The starting design was a 126-residue nanobody modelled against a GUN4 domain-containing protein from Leptolyngbyales.

Target sequence: MSQQLPDEHYQTLSNYLESNQWKEADQATTLLMQQSSTDLLILDELWTRFSAGRFGFSIQSQIWQEVGCAIAAPPHYNYSSSWESGDSDFEQEKIDKFAQRVGWINNRSQWVGYEDLNFSLNAPYGHLPIGHGRSMGSLIRRFSYIVAAKNV

Starting design: QVQLQESGGGLVMTGGSLRLSCAVSGRTDSIDAMAWFRQAPGKEREFVSGMELDSNDTYSADSVKDRFTISRDKTKNTVYLQMNSLKPEDTAVYYCAAIVNPWFFNLSRPEQYDYWGQGTQVTVSS

Backbone model:
């Protein structure tokens, strides 16, 4: 495990994942992502490993690309970006397809509330983690970074 | 409840600068994002610049990205829009807006904003 922070947030996340406490694992992931020194690749490795490939940013980024969502170039997790409102409408349609694939939108085309998400291994591939940064721009940056780092 | 009050608008010559302020009061700990929108007469309200308050990530419309900068002073609960190299087409009423506790949001969509200020007029003369 890469040594990124002196605190125990990675160990706490690992413990939740190992004990199948998926909601607590997501909440720990959210806290870790709010720290600028957090390594998203470490988070992805933990989620992928403990979910046997069901969850993780890498699974989500694969689905993100399959539905045609935007990939920024160069990929930077923590930088400012801009877009036209027309571009954001186009990306919203693709993000809705992504959300449907990972189960963030239900079969009645409604965004599922956080407390109603499926925090179990019965959830769709890529359902977790939700993590921090749920805006369109944040998701584009997150998955652009993962794609670049993992050649996904 | 969140209240937003804009200030700093006025008349400015082409090429000039203005700084708009949005004073935020009420339950400020529940705000996820803030943005500036503008509306010229006979036009729809359009996104100018926005900020995610947890990450401090910022986003701007392409028409202003090289000239306008959104920023925040957490100690004063105030969000700013620094407007440089102003043009006559920047003439509009500028609105501050806030998003409170969404699951997912798109900063550029005005229907996703829960609270709005009353607006401040910016007029750019040639």
């Amino acid at each position: 495990m890469s040594q990124q922070l002196p605190d125990e947030h990675y160990q706490t996340l690992s413990n939740y994942l190992e004990s199948n406490q998926w909601k607590e694992a997501d909440q720990a992931t959210t806290l870790l992502m709010q720290q600028s020194s957090t390594d998203l690749l470490i988070l992805d490795e933990l989620w992928t490993r403990f979910s046997a490939g069901r969850f993780g940013f890498s699974i989500q980024s694969q689905i993100w690309q399959e539905v045609g969502c935007a990939i920024a170039a160069p990929p930077h997790y923590n930088y400012s970006s801009s877009w036209e409102s027309g571009d954001s409408d186009f990306e919203q349609e693709k993000i809705d397809k992504f959300a449907q694939r990972v189960g963030w939108i239900n079969n009645r085309s409604q965004w599922v509330g956080y407390e109603d998400l499926n925090f179990s291994l019965n959830a769709p591939y890529g359902h977790l983690p939700i993590g921090h940064g749920r805006s369109m721009g944040s998701l584009i940056r997150r998955f652009s970074y993962i794609v670049a780092a993992k050649n996904v | 409840q969140v209240q937003l009050q804009e200030s700093g608008g006025g008349l400015v010559m082409t090429g000039g600068s203005l700084r708009l302020s949005c004073a935020v009061s009420g339950r400020t700990d529940s705000i996820d994002a803030m943005a500036w929108f503008r509306q010229a007469p006979g036009k729809e309200r359009e996104f100018v610049s926005g900020m995610e308050l947890d990450s401090n990530d910022t986003y701007s419309a392409d028409s202003v990205k090289d000239r306008f900068t959104i920023s925040r002073d957490k100690t004063k609960n105030t969000v700013y829009l620094q407007m440089n190299s102003l043009k006559p087409e920047d003439t509009a009423v500028y609105y501050c807006a806030a998003i409170v506790n969404p699951w997912f949001f798109n900063l550029s969509r005005p229907e996703q904003y829960d609270y709005w200020g009353q607006g401040t007029q910016v007029t750019v003369s040639s």

Every structure and binding outcome described here was computed, not measured. Residues are numbered sequentially along each chain, without an antibody numbering scheme.

The binder sat mainly on two loops. CDR3 laid W103 and F104 against a largely hydrophobic patch around target W111, while CDR2 supplied E52, hydrogen-bonded to target S135 and S138, and D57, salt-bridged to target R141. Each round edited the baseline, meaning the best binder so far.

## Round 1: F105L

Binder F105 rested against target S135 and shared a backbone hydrogen bond with target M136. With F105L, binding was predicted to be poorer. The variant could not be placed reliably, but the ring may have supported the backbone pairing better than leucine could.

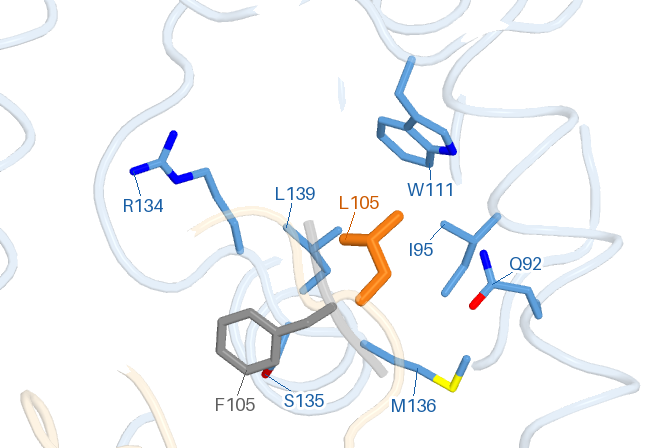
F105L laid onto the earlier pose near target S135 and M136, with the old side chain gray, the new one orange and target residues blue. Throughout, dashed lines are the polar contacts of just the one model drawn; the description keeps to bonds found in a majority of the models.

## Round 2: F105D

F105D replaced the same ring beside target S135 with a short acid. The edit hurt modelled binding. No dependable pose emerged; lost packing and the cost of desolvating a charge were plausible causes.

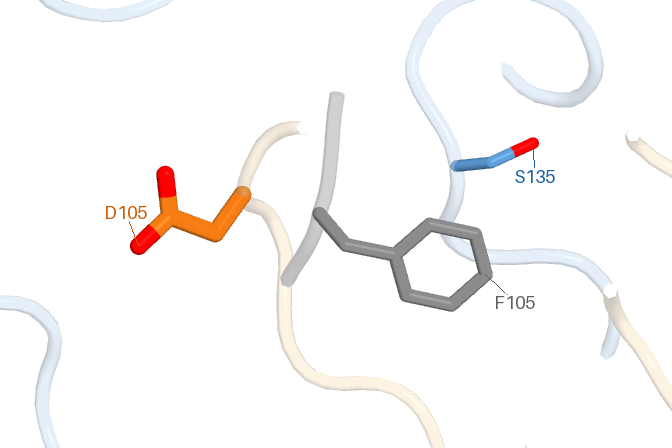
F105D beside target S135.

## Round 3: N106I and R109Q

Binder N106 hydrogen-bonded to target Q92 and touched M136, while binder R109 met target Q92 and formed a salt bridge with D89. With N106I and R109Q, engagement was expected to be impaired. The pose was uncertain, and either edit could have cost a polar interaction.

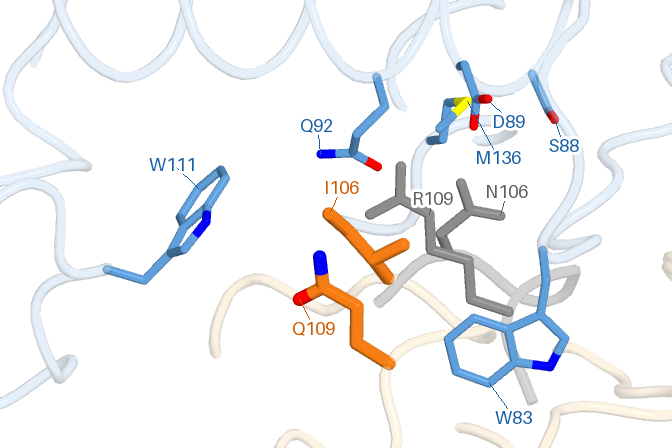
N106I and R109Q near target D89, Q92 and M136.

## Round 4: F105E and N106T

F105E and N106T changed neighbours that together contacted target S135, M136 and Q92. The pair appeared detrimental to predicted binding and gave no trustworthy pose. Another acid at 105 was a likely liability, though threonine's share was unknown.

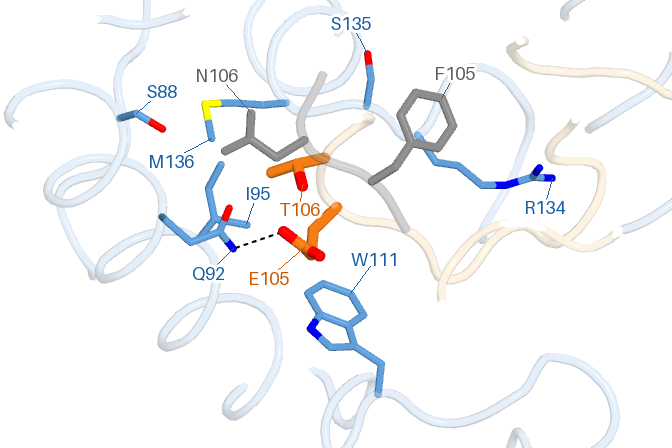
F105E and N106T near target Q92, S135 and M136.

## Round 5: F104L

Binder F104 nestled among target W111, R134, S135 and L139. With F104L, computed binding was poorer. No reliable contacts could be assigned, but the result suggested that hydrophobicity alone could not replace the ring's size and flat shape.

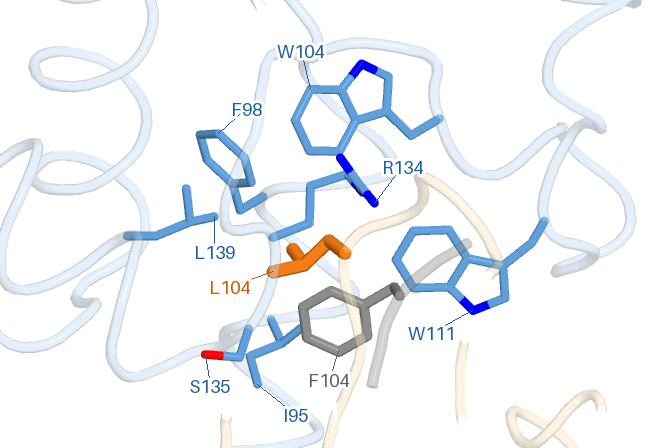
F104L among target W111, R134 and L139.

## Round 6: E52Y

E52Y removed the carboxylate that bonded to target S135 and S138. This hurt predicted binding and left the placement unresolved. A bulky phenol probably could not reproduce those hydrogen bonds.

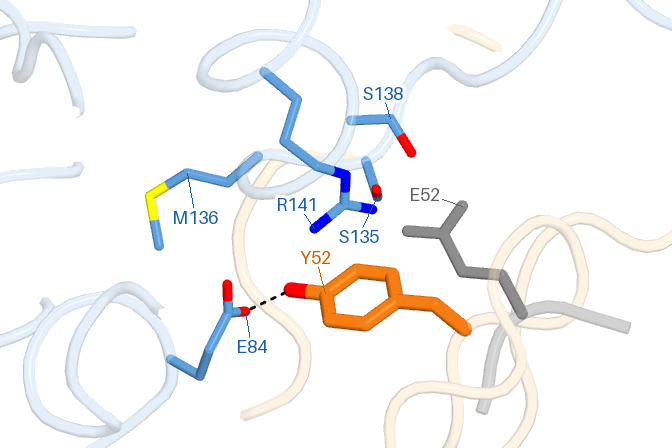
E52Y near target S135 and S138.

## Round 7: E52Q

E52Q offered the same two target serines an amide of similar size. Modelled engagement was impaired, with no convincing pose. Taken with tyrosine, this pointed to a need for the carboxylate itself, a stronger hydrogen-bond acceptor.

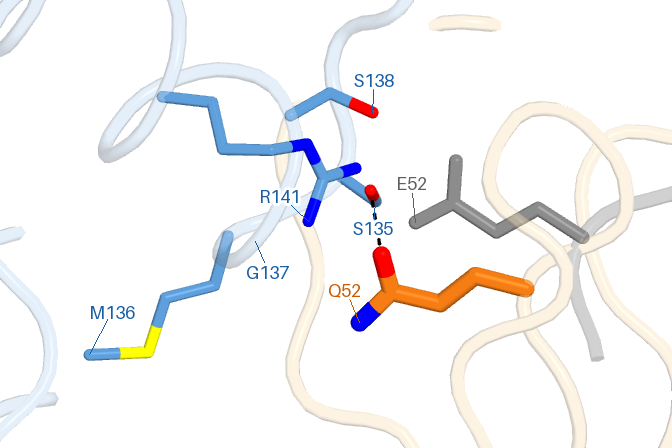
E52Q near target S135, S138 and R141.

## Round 8: F104E

F104E put an acid where the ring had met target W111 and L139. It appeared detrimental to computed binding. The pose was unsettled, but a flexible, charged chain presumably suited this nonpolar site poorly. The starting design remained the baseline.

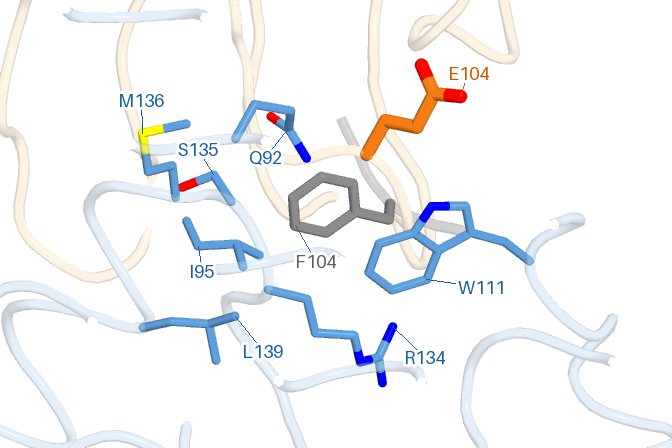
F104E among target W111, R134 and L139.

## Round 9: S55V and Y59P

In CDR2, S55 had no steady partner, while Y59 lay against target W83 and G137 and hydrogen-bonded to R141. With S55V and Y59P, binding was predicted to be better, and both edits entered the baseline.

The new side chains made only glancing contact, V55 with target H132, G133 and S138, and P59 with target Y79. The binder shifted, and its E52 gained packing against target G133 and a hydrogen bond to the R134 backbone. Binder D54 lost its packing against target H132, and binder N106 its bond to target Q92. The reseating may have explained the gain, but neither edit could be credited alone.

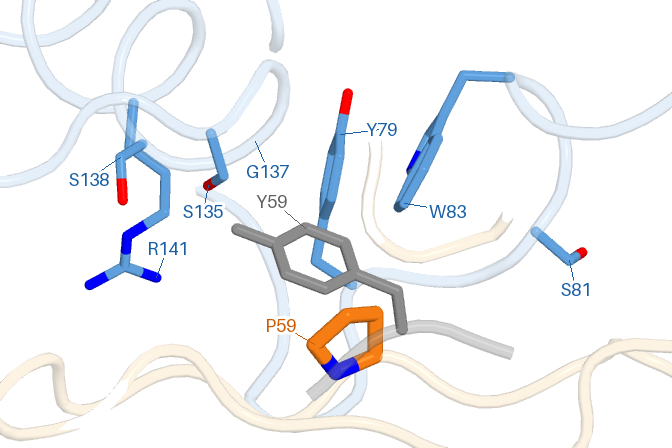
Y59P near target Y79, W83 and R141.

## Round 10: N106F

N106F replaced an asparagine that now touched only target M136. It helped predicted binding and was kept. F106 met the same methionine, probably a better partner for a ring than for an amide. Hydrogen bonds also formed from the backbones of binder P102 and F105 to target R134, and from binder S108 to the backbone of target E84.

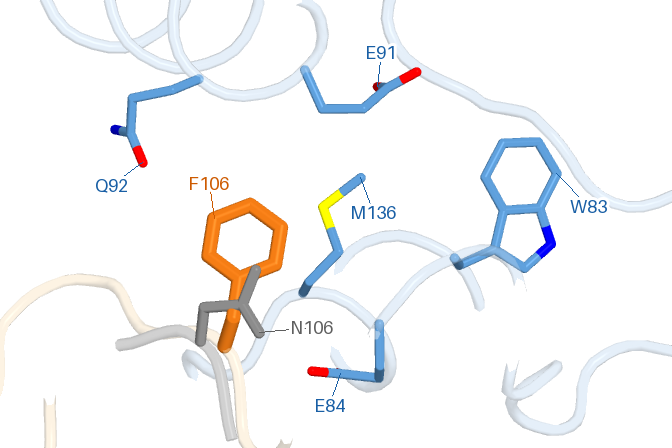
N106F near target Q92 and M136.

## Round 11: W103I

Binder W103 lay against target W104, W111, V112, L117 and I130 and hydrogen-bonded to the V112 backbone. When the binder took on W103I, predicted engagement was greatly enhanced, making this the baseline.

I103 gave up the hydrogen bond but kept those neighbours and added target Y114. Binder D32 gained a salt bridge to target R134, and binder V55 and F106 settled against target H132 and I95, respectively, although contacts with target Q34 and E84 disappeared. The compact, branched chain may have fitted the patch better and let the other loops close in.

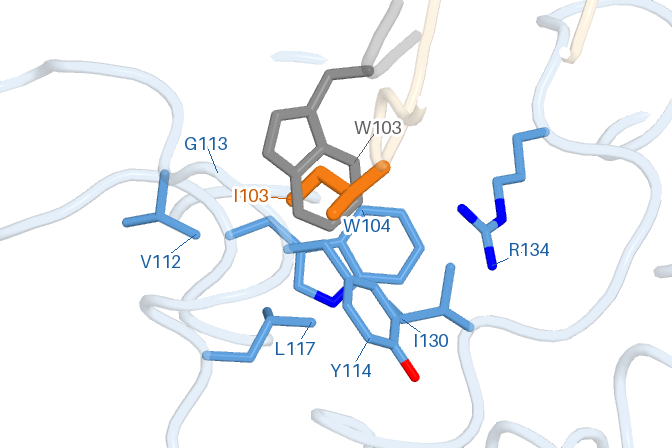
W103I among target W104, Y114, L117 and I130.

## Round 12: D32N and P102R

D32N and P102R altered two partners of target R134: the salt-bridging aspartate in CDR1 and the backbone-bonded proline in CDR3. Together they appeared beneficial to modelled binding and were carried forward.

N32 only grazed target R134, while R102 retained the backbone bond. Binder I103 lost target V112, and binder F106 lost target I95. These contacts did not explain the improvement.

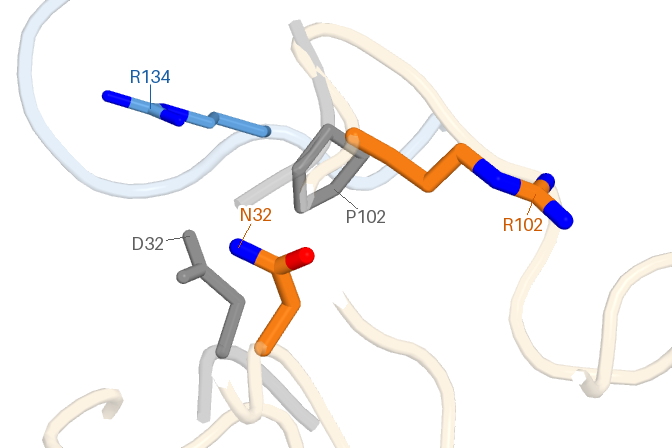
P102R and D32N beside target R134.

## Round 13: V55P and R102D

Binder V55 brushed target H132, G133, S138 and R141, and binder R102 bonded through its backbone to target R134. With V55P and R102D, binding was expected to be far poorer, so the baseline stood.

P55 had no steady contact, D102 kept the backbone bond, and binder I103 lost target W111. Proline may have strained CDR2, or the charge reversal may have disturbed CDR3; the effects were not separated.

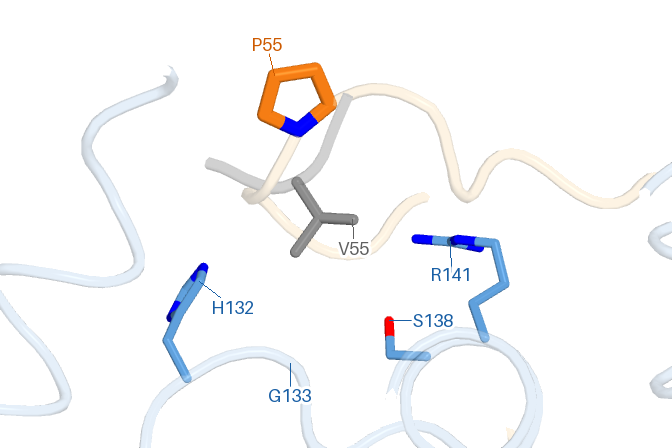
V55P near target H132, G133, S138 and R141.

## Round 14: D54E and F105L

Binder D54 touched target Q34 and bonded through its backbone to H132. Binder F105 lay against target R134 and S135, pairing backbones with R134 and M136. D54E with F105L hurt computed binding severely, and both were dropped.

E54 kept its contacts and added packing against target H132. L105 lost the backbone bond to target M136, and binder F106 left that methionine for target I95. Loosening around the methionine was a plausible cause, consistent with round 1, though D54E could have contributed.

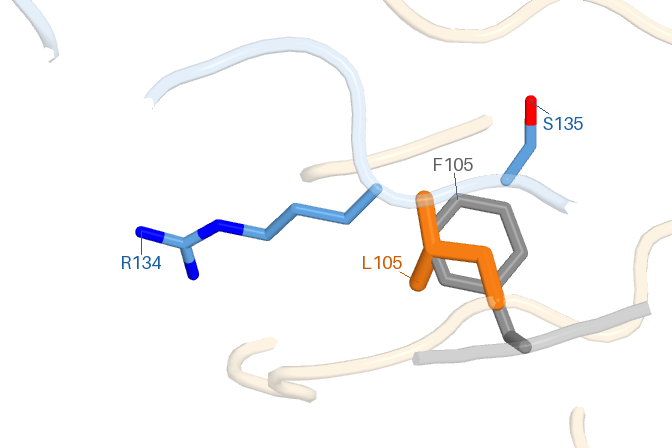
F105L beside target R134 and S135.

## Round 15: F104Y and R109K

Binder F104 sat among target I95, W111, M136 and L139, while binder R109 hydrogen-bonded to target Q92 and the S88 backbone. With F104Y and R109K, engagement was predicted to be impaired, and neither was kept.

Y104 exchanged target W111 and L139 for A99, W104 and I105, and binder I103 also lost target W111. K109 held only target Q92. The hydroxyl may have displaced the ring, or lysine may have lacked arginine's ability to span two acceptors.

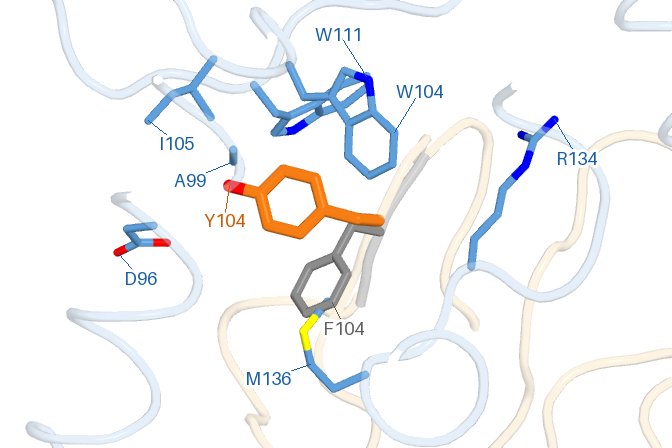
F104Y among target A99, W104, I105 and W111.

## Round 16: D54S and F106D

D54S shortened the side chain touching target Q34, and F106D replaced the ring on target M136. The pair appeared detrimental to modelled binding, leaving the baseline unchanged.

In a shifted pose, S54 kept only its backbone bond to target H132, D106 skimmed target Y79 and M136, and binder I103 lost target W111. An acid probably suited the methionine poorly, although D54S was not tested alone.

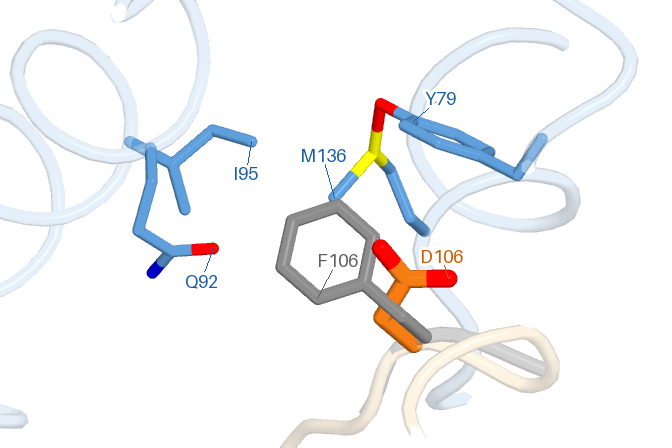
F106D near target Y79 and M136.

## What the predictions favored

The best design came from round 12. It carried D32N, S55V, Y59P, P102R, W103I and N106F, had a confidently modelled interface, and was predicted to bind far better than the start.

Final design: QVQLQESGGGLVMTGGSLRLSCAVSGRTDSINAMAWFRQAPGKEREFVSGMELDVNDTPSADSVKDRFTISRDKTKNTVYLQMNSLKPEDTAVYYCAAIVNRIFFFLSRPEQYDYWGQGTQVTVSS

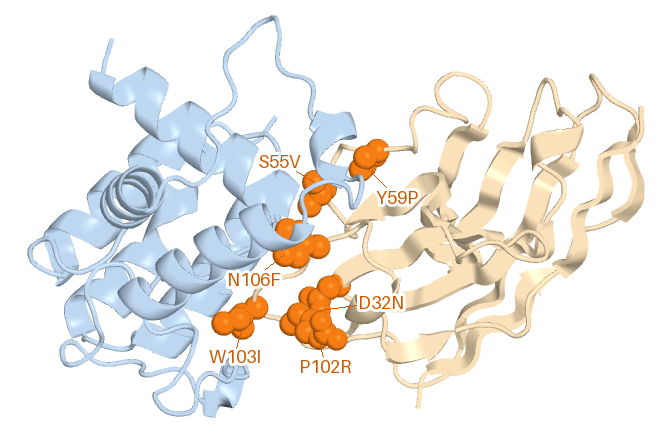
The final complex, with the target pale blue, the binder pale orange and side chains that differ from the start as orange spheres.

The predictions favored a hydrophobic run in CDR3: compact isoleucine at 103 against target W104, W111, Y114, L117 and I130, followed by three phenylalanines. Binder F104 filled the site between target I95, W111 and L139, binder F105 paired backbones with target R134 and M136, and binder F106 covered that methionine.

Polar contacts framed this core. The binder did best with a carboxylate at 52 facing target S135 and S138. It also retained D57 against target R141, CDR2 backbone bonds to target H132, and R109 reaching target S88 and Q92, though none of these was tested alone.

The predictions argued against leucine or acids at binder positions 104 and 105, and against glutamine or tyrosine at 52. Paired edits cast less certain doubt on proline at 55, tyrosine at 104, acids at 102 or 106, and replacing D54 or R109.